The target was a ribonuclease Z domain protein from Porphyromonas.

Target sequence: MIERHIDRASCDFYQVPRSYYVALREGADFTTEEGQVIPNHRLTRQGRKARSYAYCSDTAYAPSLVPLIQGVDLLYHEATFSRERSERAKVTAHSTAEQAALIAQASGVGRLLIGHYSARYLDATPLLREAQEVFPETLASDEGMIIDL

Starting nanobody, numbered sequentially: QVKLEESGGGSVQTGGSLRLTCAASGRTISNFIMGWFRQAPGKEREFVSGISPSGRSTGYADSVKGRFTISRDNAKNTVDLQMNSLKPEDTAIYYCAAVDMRLVGLPYADLFYWGQGTQVTVSS

This is the structural model for those sequences.
Amino acid sequence: MIERHIDRASCDFYQVPRSYYVALREGADFTTEEGQVIPNHRLTRQGRKARSYAYCSDTAYAPSLVPLIQGVDLLYHEATFSRERSERAKVTAHSTAEQAALIAQASGVGRLLIGHYSARYLDATPLLREAQEVFPETLASDEGMIIDL
Amino acid sequence: QVKLEESGGGSVQTGGSLRLTCAASGRTISNFIMGWFRQAPGKEREFVSGISPSGRSTGYADSVKGRFTISRDNAKNTVDLQMNSLKPEDTAIYYCAAVDMRLVGLPYADLFYWGQGTQVTVSS
């Protein structure tokens, strides 16, 4: 979700009355008295975007997710296995850390949080390193962790 | 295609007046919304004043209301900004801006024509 903010300079330049600003925030175009339609994108900005979050778990590598989560602030994605076990990940409908990072990279997300590690791993460090090779803004989830959006 | 040239800038003492002129060439501006923006060092460019194609509607930034007056002469293809009661805070490069209102429906095109700017310096 992207929050719209009034571009005051543009609205002043195009002489949009302030009474119309609520409609602009909701995505409306503005029509001048002469009948010319000024598209909303000329009158608003994506300001500080609304904080957004996507949660992707229990999924094999699924590039079809990319357009659905484009540009979110924080993506959580499972990373059950390392890439050396990609066939196991596929058979069990899970993802490798590399695959989670590929989804994050293609989706242009702000940060990737990985989790759902197989019990075979003593800690998340090798999975985190693997993901960071593809998408450096990767964090490994841990119990009690707090992420500020 | 449209070239905008500003003139009338210079140095003046607080309380003084200046008149800026934007002369357009290449095309007539009768279908253009016209305006002035300014940029002080280290600050973002900000809106100053704007005027509809017919001249019937004008707008001003709050900081200049009552002191600045925008006008246009479509026969001369010019837009003027009369600046009265100038303050040191008005010191900036002033840019003329123009948008052809027939084109505003185009998706995601940058429609703005800009002049090179003219310096206005107001000393205390």
């Amino acid at each position: 979700m992207i929050e719209r903010h009034i571009d005051r300079a543009s609205c002043d330049f195009y002489q949009v009355p302030r009474s119309y600003y609520v409609a602009l925030r909701e995505g409306a175009d503005f029509t001048t008295e002469e009948g010319q339609v000024i598209p909303n994108h000329r009158l608003t900005r994506q300001g500080r975007k609304a904080r957004s979050y996507a949660y992707c778990s229990d999924t094999a590598y699924a590039p079809s997710l990319v357009p659905l989560i484009q540009g979110v602030d924080l993506l959580y994605h499972e990373a059950t296995f390392s890439r050396e076990r990609s066939e196991r990940a596929k058979v069990t409908a899970h993802s490798t850390a590399e695959q989670a990072a590929l989804i994050a990279q293609a989706s242009g997300v702000g940060r990737l949080l990985i989790g759902h590690y197989s019990a075979r791993y003593l800690d998340a460090t090798p999975l985190l390193r693997e993901a960071q090779e593809v998408f450096p803004e990767t964090l490994a989830s841990d119990e009690g962790m707090i992420i500020d959006l | 295609q449209v070239k905008l040239e500003e003139s009338g800038g210079g140095s003046v003492q607080t309380g003084g007046s200046l008149r800026l002129t934007c002369a357009a060439s290449g095309r007539t501006i009768s279908n253009f919304i016209m305006g002035w923006f300014r940029q002080a060092p280290g600050k973002e460019r900000e809106f100053v004043s704007g005027i509809s194609p017919s001249g019937r509607s004008t707008g001003y930034a709050d900081s200049v209301k009552g002191r600045f007056t925008i006008s246009r002469d479509n026969a001369k293809n010019t837009v003027d900004l009369q600046m009265n009661s100038l303050k040191p805070e008005d010191t900036a490069i002033y840019y003329c801006a123009a948008v052809d209102m027939r084109l505003v429906g185009l998706p995601y095109a940058d429609l703005f024509y800009w002049g090179q700017g003219t310096q206005v310096t107001v000393s205390s």

Every structure and binding effect described here was predicted by computation rather than measured.

## Variant 1: S57T and L111F

With S57T and L111F, predicted affinity diminished versus the starting design, which served as the baseline. In the binder, Ser57 of CDR2 had hydrogen-bonded to target Gln15, and Leu111 of CDR3 had rested against target Arg42. Added bulk may have disturbed either site, but no reliable complex emerged to show which.

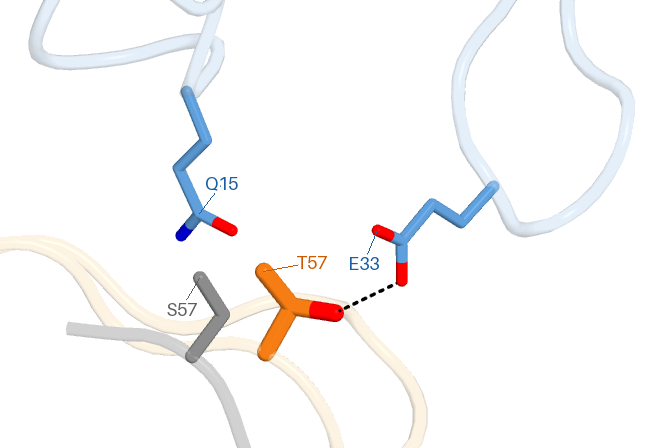
S57T near target Gln15 and Glu33, with the old side chain gray, the new one orange and target residues blue. In every panel, a dashed line is a polar contact in that particular model; the text counts only contacts that most of the models share.

## Variant 2: R56T and V99W

The binder carrying R56T and V99W was predicted to bind far more weakly than the baseline. Arg56 had only grazed target Glu34, whereas Val99 had nestled against target Phe13 and Tyr14. Tryptophan was plausibly too large beside these rings, although the variant's placement was uncertain.

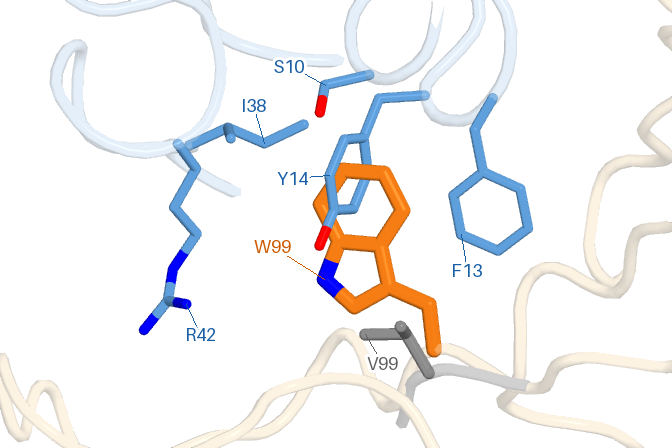
V99W laid onto the baseline pose, with target Ser10, Phe13, Tyr14, Ile38 and Arg42.

## Variant 3: L106E and P107L

Relative to the baseline, L106E and P107L made the modelled interaction weaker. In CDR3, Leu106 had formed a backbone hydrogen bond to target Arg42, and Pro107 had brushed target His41. No dependable structure resulted, but adding charge while removing a rigid proline may have unsettled the loop.

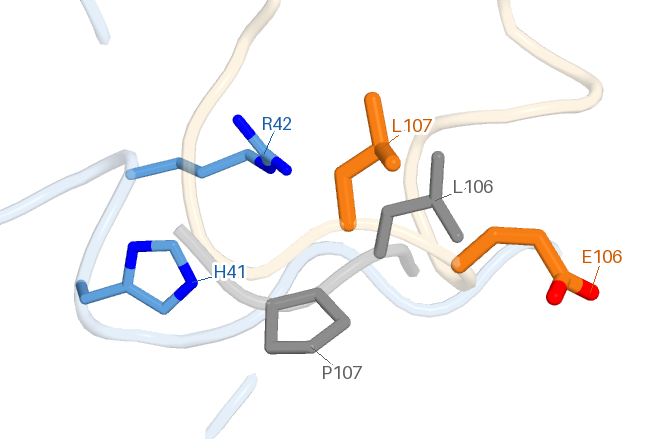
L106E and P107L laid onto the baseline pose, with target His41 and Arg42.

## Variant 4: V104I and G105R

Under V104I and G105R, interaction with the target was predicted to be favoured. Ile104 in CDR3 kept valine's contact with target Ile38 and its backbone hydrogen bond to target Arg42, while adding packing against target Tyr14 and Arg42. Arg105, like the glycine before it, only skimmed target Val37 and Pro39.

The contacts suggested that isoleucine's extra carbon filled spare room, though neither replacement was tested alone. Both entered the baseline.

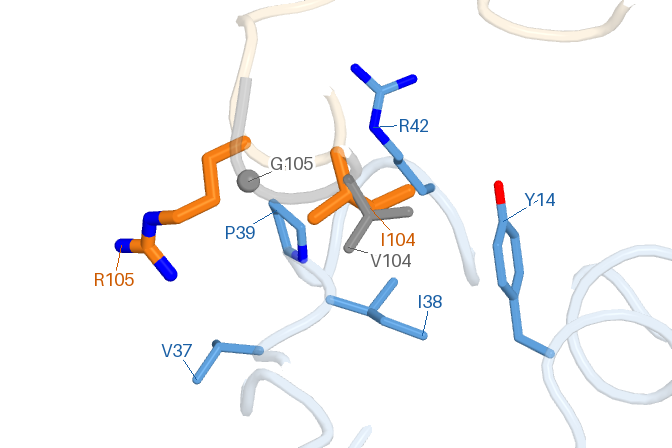
V104I and G105R with target Tyr14, Val37, Ile38, Pro39 and Arg42.

## Variant 5: R56S and M101L

In computed binding, the R56S and M101L variant underperformed the baseline. Ser56 gained a hydrogen bond to target Glu34, which arginine had scarcely reached. However, Met101 of CDR3 had spanned target Tyr14, Gln36 and Ile38, and the shorter, branched leucine met only Gln36. The lost packing may have outweighed the new bond.

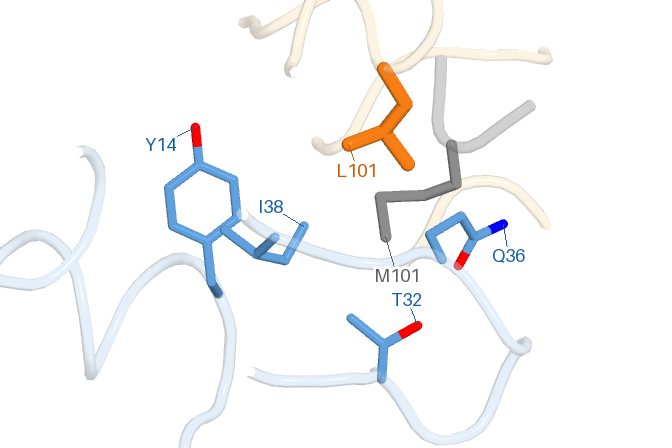
M101L with target Tyr14, Thr32, Gln36 and Ile38.

## Variant 6: I33W and L111P

I33W and L111P were expected to leave affinity about intact. In CDR1, Trp33 kept isoleucine's contacts with target Phe13 and Tyr14, reached target Thr32 and hydrogen-bonded to the Phe13 backbone. Pro111 still lay against target Arg42, but binder Tyr108 lost its packing with target His41. Gains and costs may have cancelled, and neither replacement was kept.

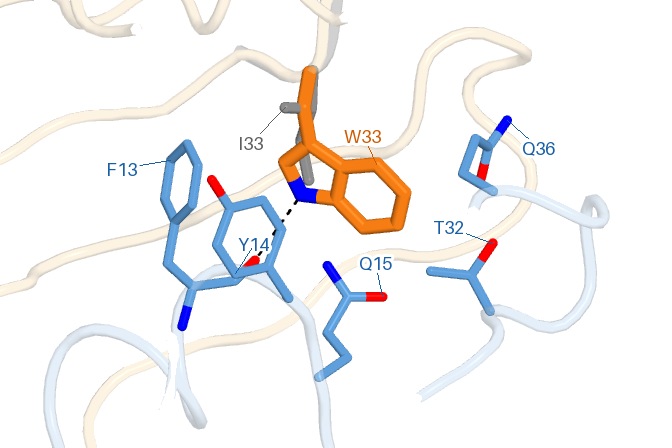
I33W with target Phe13, Tyr14, Gln15, Thr32 and Gln36, the old binder laid onto the new pose.

## Variant 7: G50Y and P53N

Predicted affinity fell below the baseline with G50Y and P53N. In CDR2, Tyr50 exchanged glycine's backbone hydrogen bond to target Gln15 for packing against target Phe13 and Gln15, while position 53 remained peripheral. New hydrogen bonds formed elsewhere, but binder Met101 lost target Tyr14 and Ile38, and binder Tyr108 lost target His41. Accommodating a large ring may have displaced this CDR3 packing.

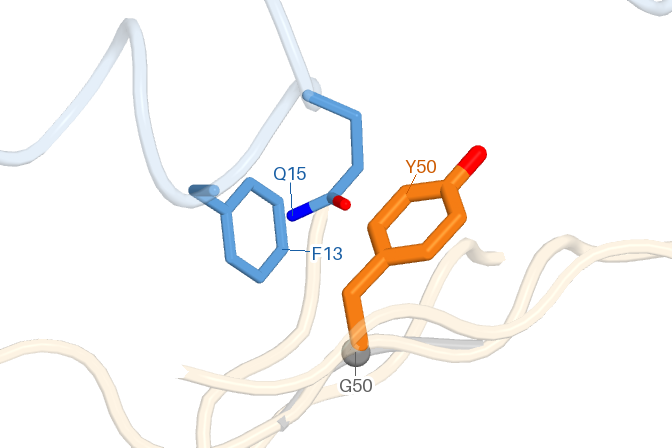
G50Y with target Phe13 and Gln15, the old binder laid onto the new pose.

## Variant 8: P53A and L111E

The binder with P53A and L111E was predicted to bind more weakly than the baseline. Ala53 lost proline's faint contact with target Glu34, while Glu111 stayed against target Arg42 and added a salt bridge. The binder shifted, however, drawing its Met101 off target Tyr14 and both Met101 and Ile104 off target Ile38. The charge pair apparently could not repay this hydrophobic loss.

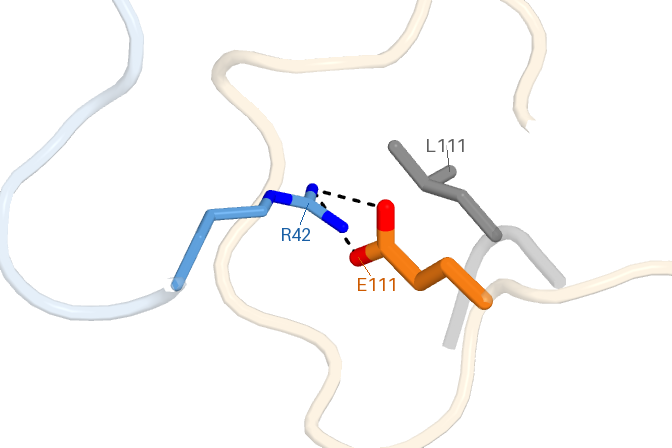
L111E with target Arg42, the old binder laid onto the new pose.

## Variant 9: I33A and M101L

Relative to the baseline, I33A and M101L made the modelled interaction neither appreciably stronger nor weaker. The small Ala33 still contacted target Phe13 and Tyr14, and Leu101 again retained only target Gln36. The same loss had accompanied a decline in variant 5, so it could not alone explain both outcomes. The baseline was unchanged.

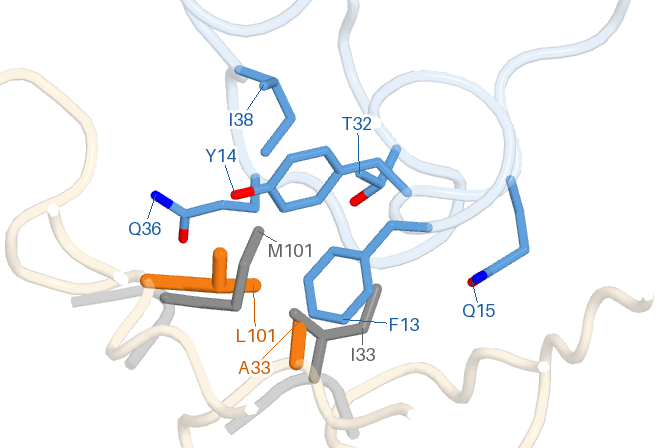
I33A and M101L with target Phe13, Tyr14, Gln15, Thr32, Gln36 and Ile38.

## Variant 10: I33W and R56N

Under I33W and R56N, the computed interaction was favoured over the baseline. Trp33 covered target Phe13 and Tyr14, as isoleucine had, and extended to target Thr32 and Gln36. Its indole also donated a hydrogen bond to the Phe13 backbone, which an aliphatic side chain could not do. Asn56, like arginine, lay at the fringe of target Glu34, and binder Ile104 and Tyr108 lost some packing.

Because I33W had brought no net gain alongside L111P, the accompanying replacement seemed to matter. Trp33 and Asn56 were both carried forward.

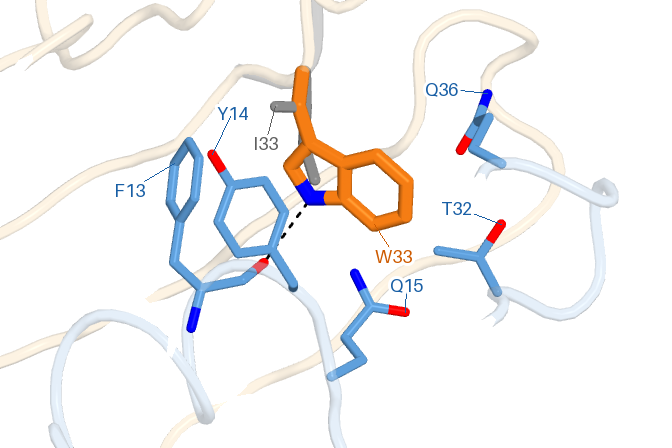
I33W with target Phe13, Tyr14, Gln15, Thr32 and Gln36, the old binder laid onto the new pose.

## Variant 11: L106W and F112S

The L106W and F112S variant fell short of the baseline in predicted binding. Leu106 had made backbone hydrogen bonds to target His41 and Arg42, and tryptophan kept only the latter. Farther along CDR3, Phe112 had leaned on target Phe13, where the small, polar serine made no lasting contact. Either loss could have contributed.

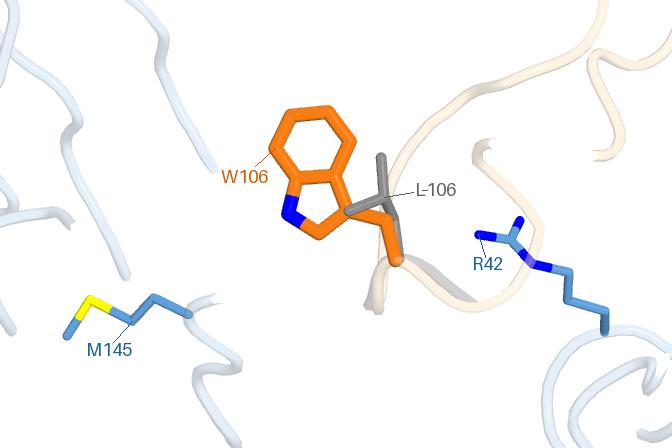
L106W with target Arg42 and Met145, the old binder laid onto the new pose.

## Variant 12: L103Y and P107E

L103Y and P107E were expected to lower affinity. The original CDR3 residues had lightly touched target Arg42 and His41, respectively, whereas their replacements met target Leu65 and Tyr53 in a shifted complex. Binder Met101 lost target Ile38 and binder Arg105 lost target Val37, suggesting that the new contacts came at the expense of the established fit.

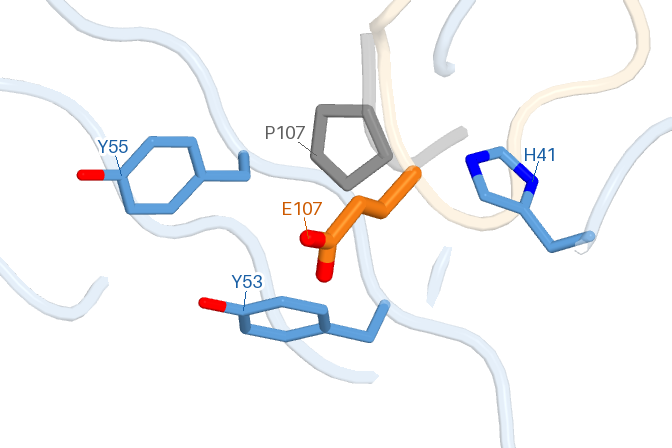
P107E with target His41, Tyr53 and Tyr55, the old binder laid onto the new pose.

## Variant 13: G59S and M101F

With G59S and M101F, predicted affinity diminished sharply versus the baseline. Gly59 of CDR2 had hardly engaged target Gln15, while Met101 had lain across target Tyr14, Gln36 and Ile38. A rigid ring may not have fitted where flexible methionine did, but there was no trustworthy complex to confirm this.

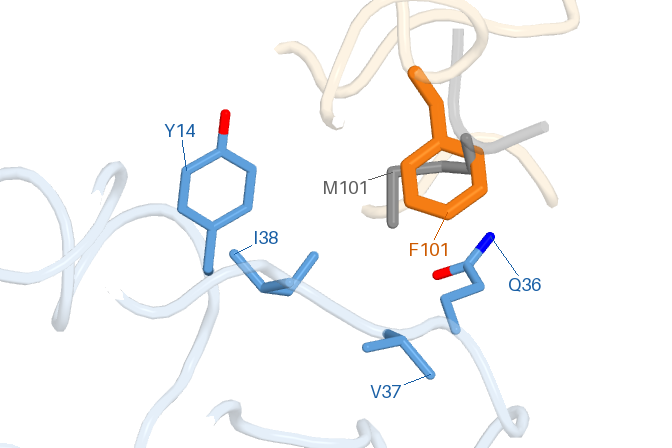
M101F with target Tyr14, Gln36, Val37 and Ile38.

## Variant 14: S54E and A97K

The binder bearing S54E and A97K was predicted to bind far more weakly than the baseline. Ser54 of CDR2 had hydrogen-bonded to target Glu34, and Ala97 at the base of CDR3 had just reached target Phe13. Glutamate may have repelled Glu34, and lysine may have crowded a hydrophobic site, although the variant could not be placed reliably.

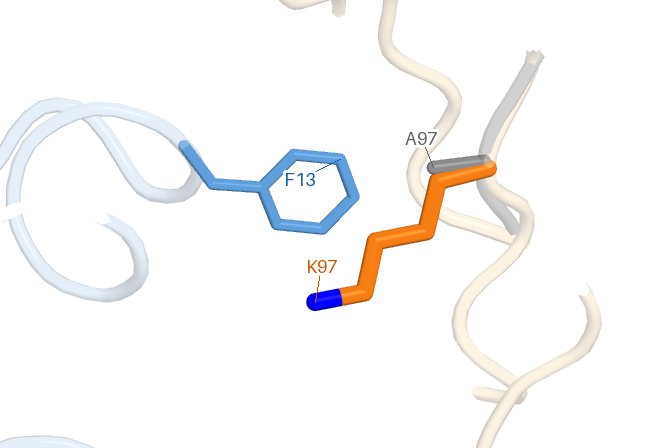
A97K laid onto the baseline pose, with target Phe13.

## Variant 15: S54K and A109G

Relative to the baseline, S54K and A109G made the modelled interaction stronger. Lys54 replaced serine's hydrogen bond to target Glu34 with a backbone bond and packing. Its CDR2 neighbours also engaged: Ser52 settled against Glu34, Gly55 bonded to it through the backbone, and Pro53 met target Gln36. In CDR3, Gly109 preserved alanine's backbone bond to target Arg42.

A positive charge plausibly suited the acidic site, although no salt bridge appeared and neither replacement was isolated. Both joined the baseline.

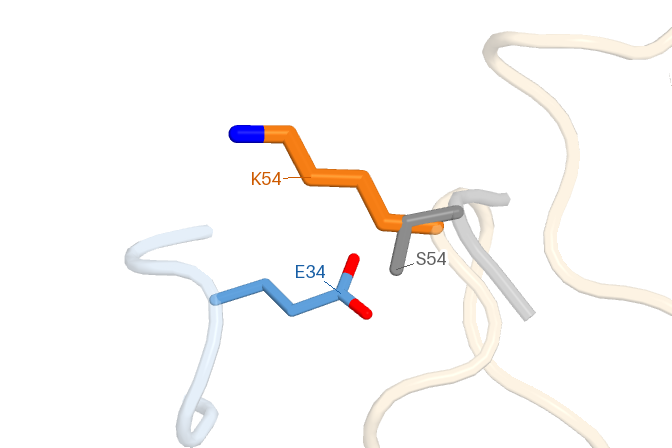
S54K with target Glu34.

## Variant 16: W33L and G55R

In computed binding, the W33L and G55R variant greatly underperformed the baseline. Leu33 still touched target Phe13 and Tyr14 but lacked tryptophan's hydrogen bond and its reach to target Gln15 and Thr32. Arg55 lost glycine's backbone bond to target Glu34, and binder residues 52 to 54 also lost contacts. The CDR2 turn may have depended on glycine's conformational freedom.

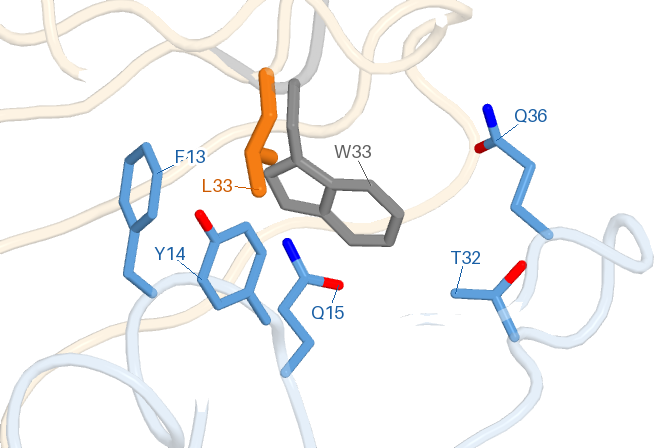
W33L with target Phe13, Tyr14, Gln15, Thr32 and Gln36.

## Variant 17: W33M and P53N

W33M and P53N were expected to reduce affinity. Met33 kept only the packing against target Phe13 and Tyr14, and Asn53 merely grazed target Gln36, where proline had rested. Binder Ser52, Gly55 and Asn56 each lost a contact with target Glu34. Despite gains elsewhere, removing the indole and the proline together appeared to loosen this side of the interface.

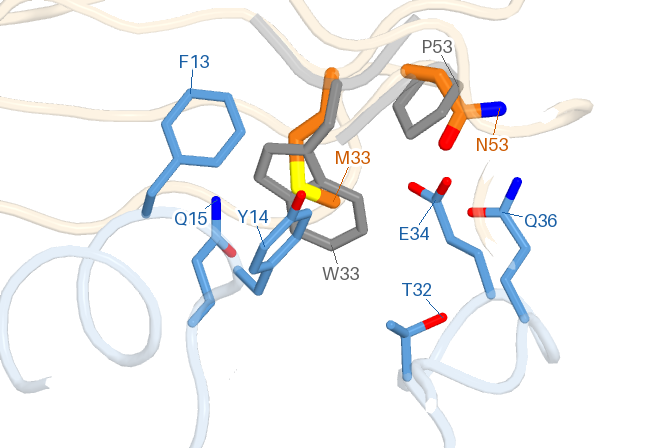
W33M and P53N with target Phe13, Tyr14, Gln15, Thr32, Glu34 and Gln36.

## Variant 18: S57D and Y108K

Predicted affinity dropped far below the baseline with S57D and Y108K. Ser57 had hydrogen-bonded to target Gln15, while Tyr108 had only skirted target His41 and Arg42. Aspartate may have been repelled by target Glu33 and Glu34, and lysine by Arg42, but no convincing structure was available to test either idea.

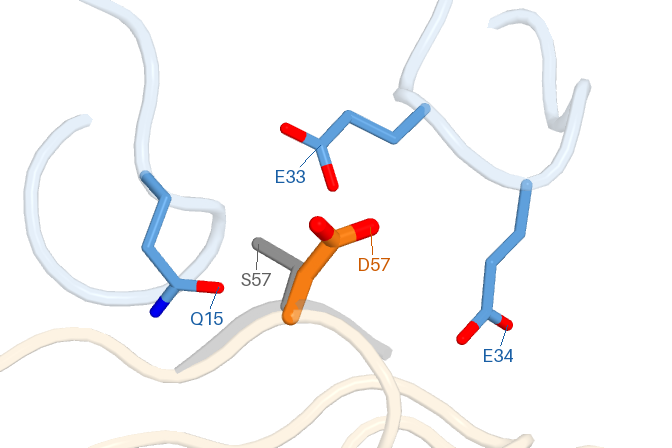
S57D laid onto the baseline pose, with target Gln15, Glu33 and Glu34.

## The resulting design

Variant 15 was the best overall and was predicted to bind far better than the starting design, with moderate confidence in its modelled interface. It carried I33W, S54K, R56N, V104I, G105R and A109G.

Final sequence: QVKLEESGGGSVQTGGSLRLTCAASGRTISNFWMGWFRQAPGKEREFVSGISPKGNSTGYADSVKGRFTISRDNAKNTVDLQMNSLKPEDTAIYYCAAVDMRLIRLPYGDLFYWGQGTQVTVSS

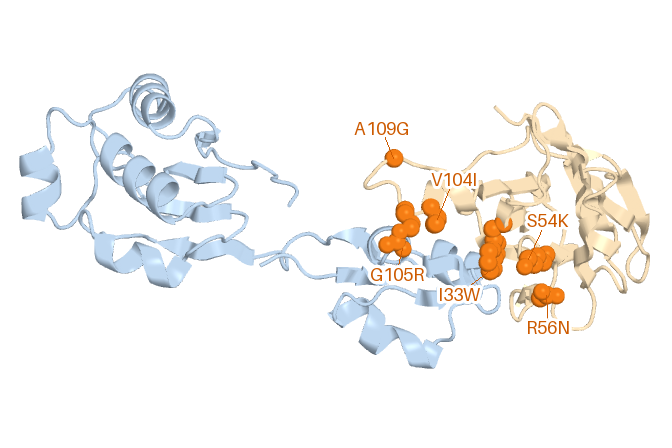
The final complex, with the target pale blue, the binder pale orange and side chains that differ from the start as orange spheres.

The predictions favoured a hydrophobic surround for the target's helical Phe13 and Tyr14. Binder Phe37 and Phe47 of the framework, with Val99 and Phe112, gathered around Phe13. Tryptophan at binder position 33 covered both rings and added a hydrogen bond, though its benefit seemed to depend on context.

Along target Ile38 to Arg42, they favoured medium-sized nonpolar side chains at binder Met101, Ile104 and Leu111, with backbone hydrogen bonds from positions 104, 106 and 109. Around target Glu34, they favoured a polar CDR2 turn of Ser52, Lys54 and Asn56 that retained Pro53 and Gly55, with Ser57 bonding to target Gln15.

Because replacements came in pairs, the cautions remained inferences. The predictions disfavoured aromatic bulk at binder positions 50, 99 and 101, loss of the ring at 112, lysine at 97, and like charges facing target Glu34 or Arg42. They also disfavoured new contacts, even a salt bridge, that came with a shift of the binder and less packing against target Ile38.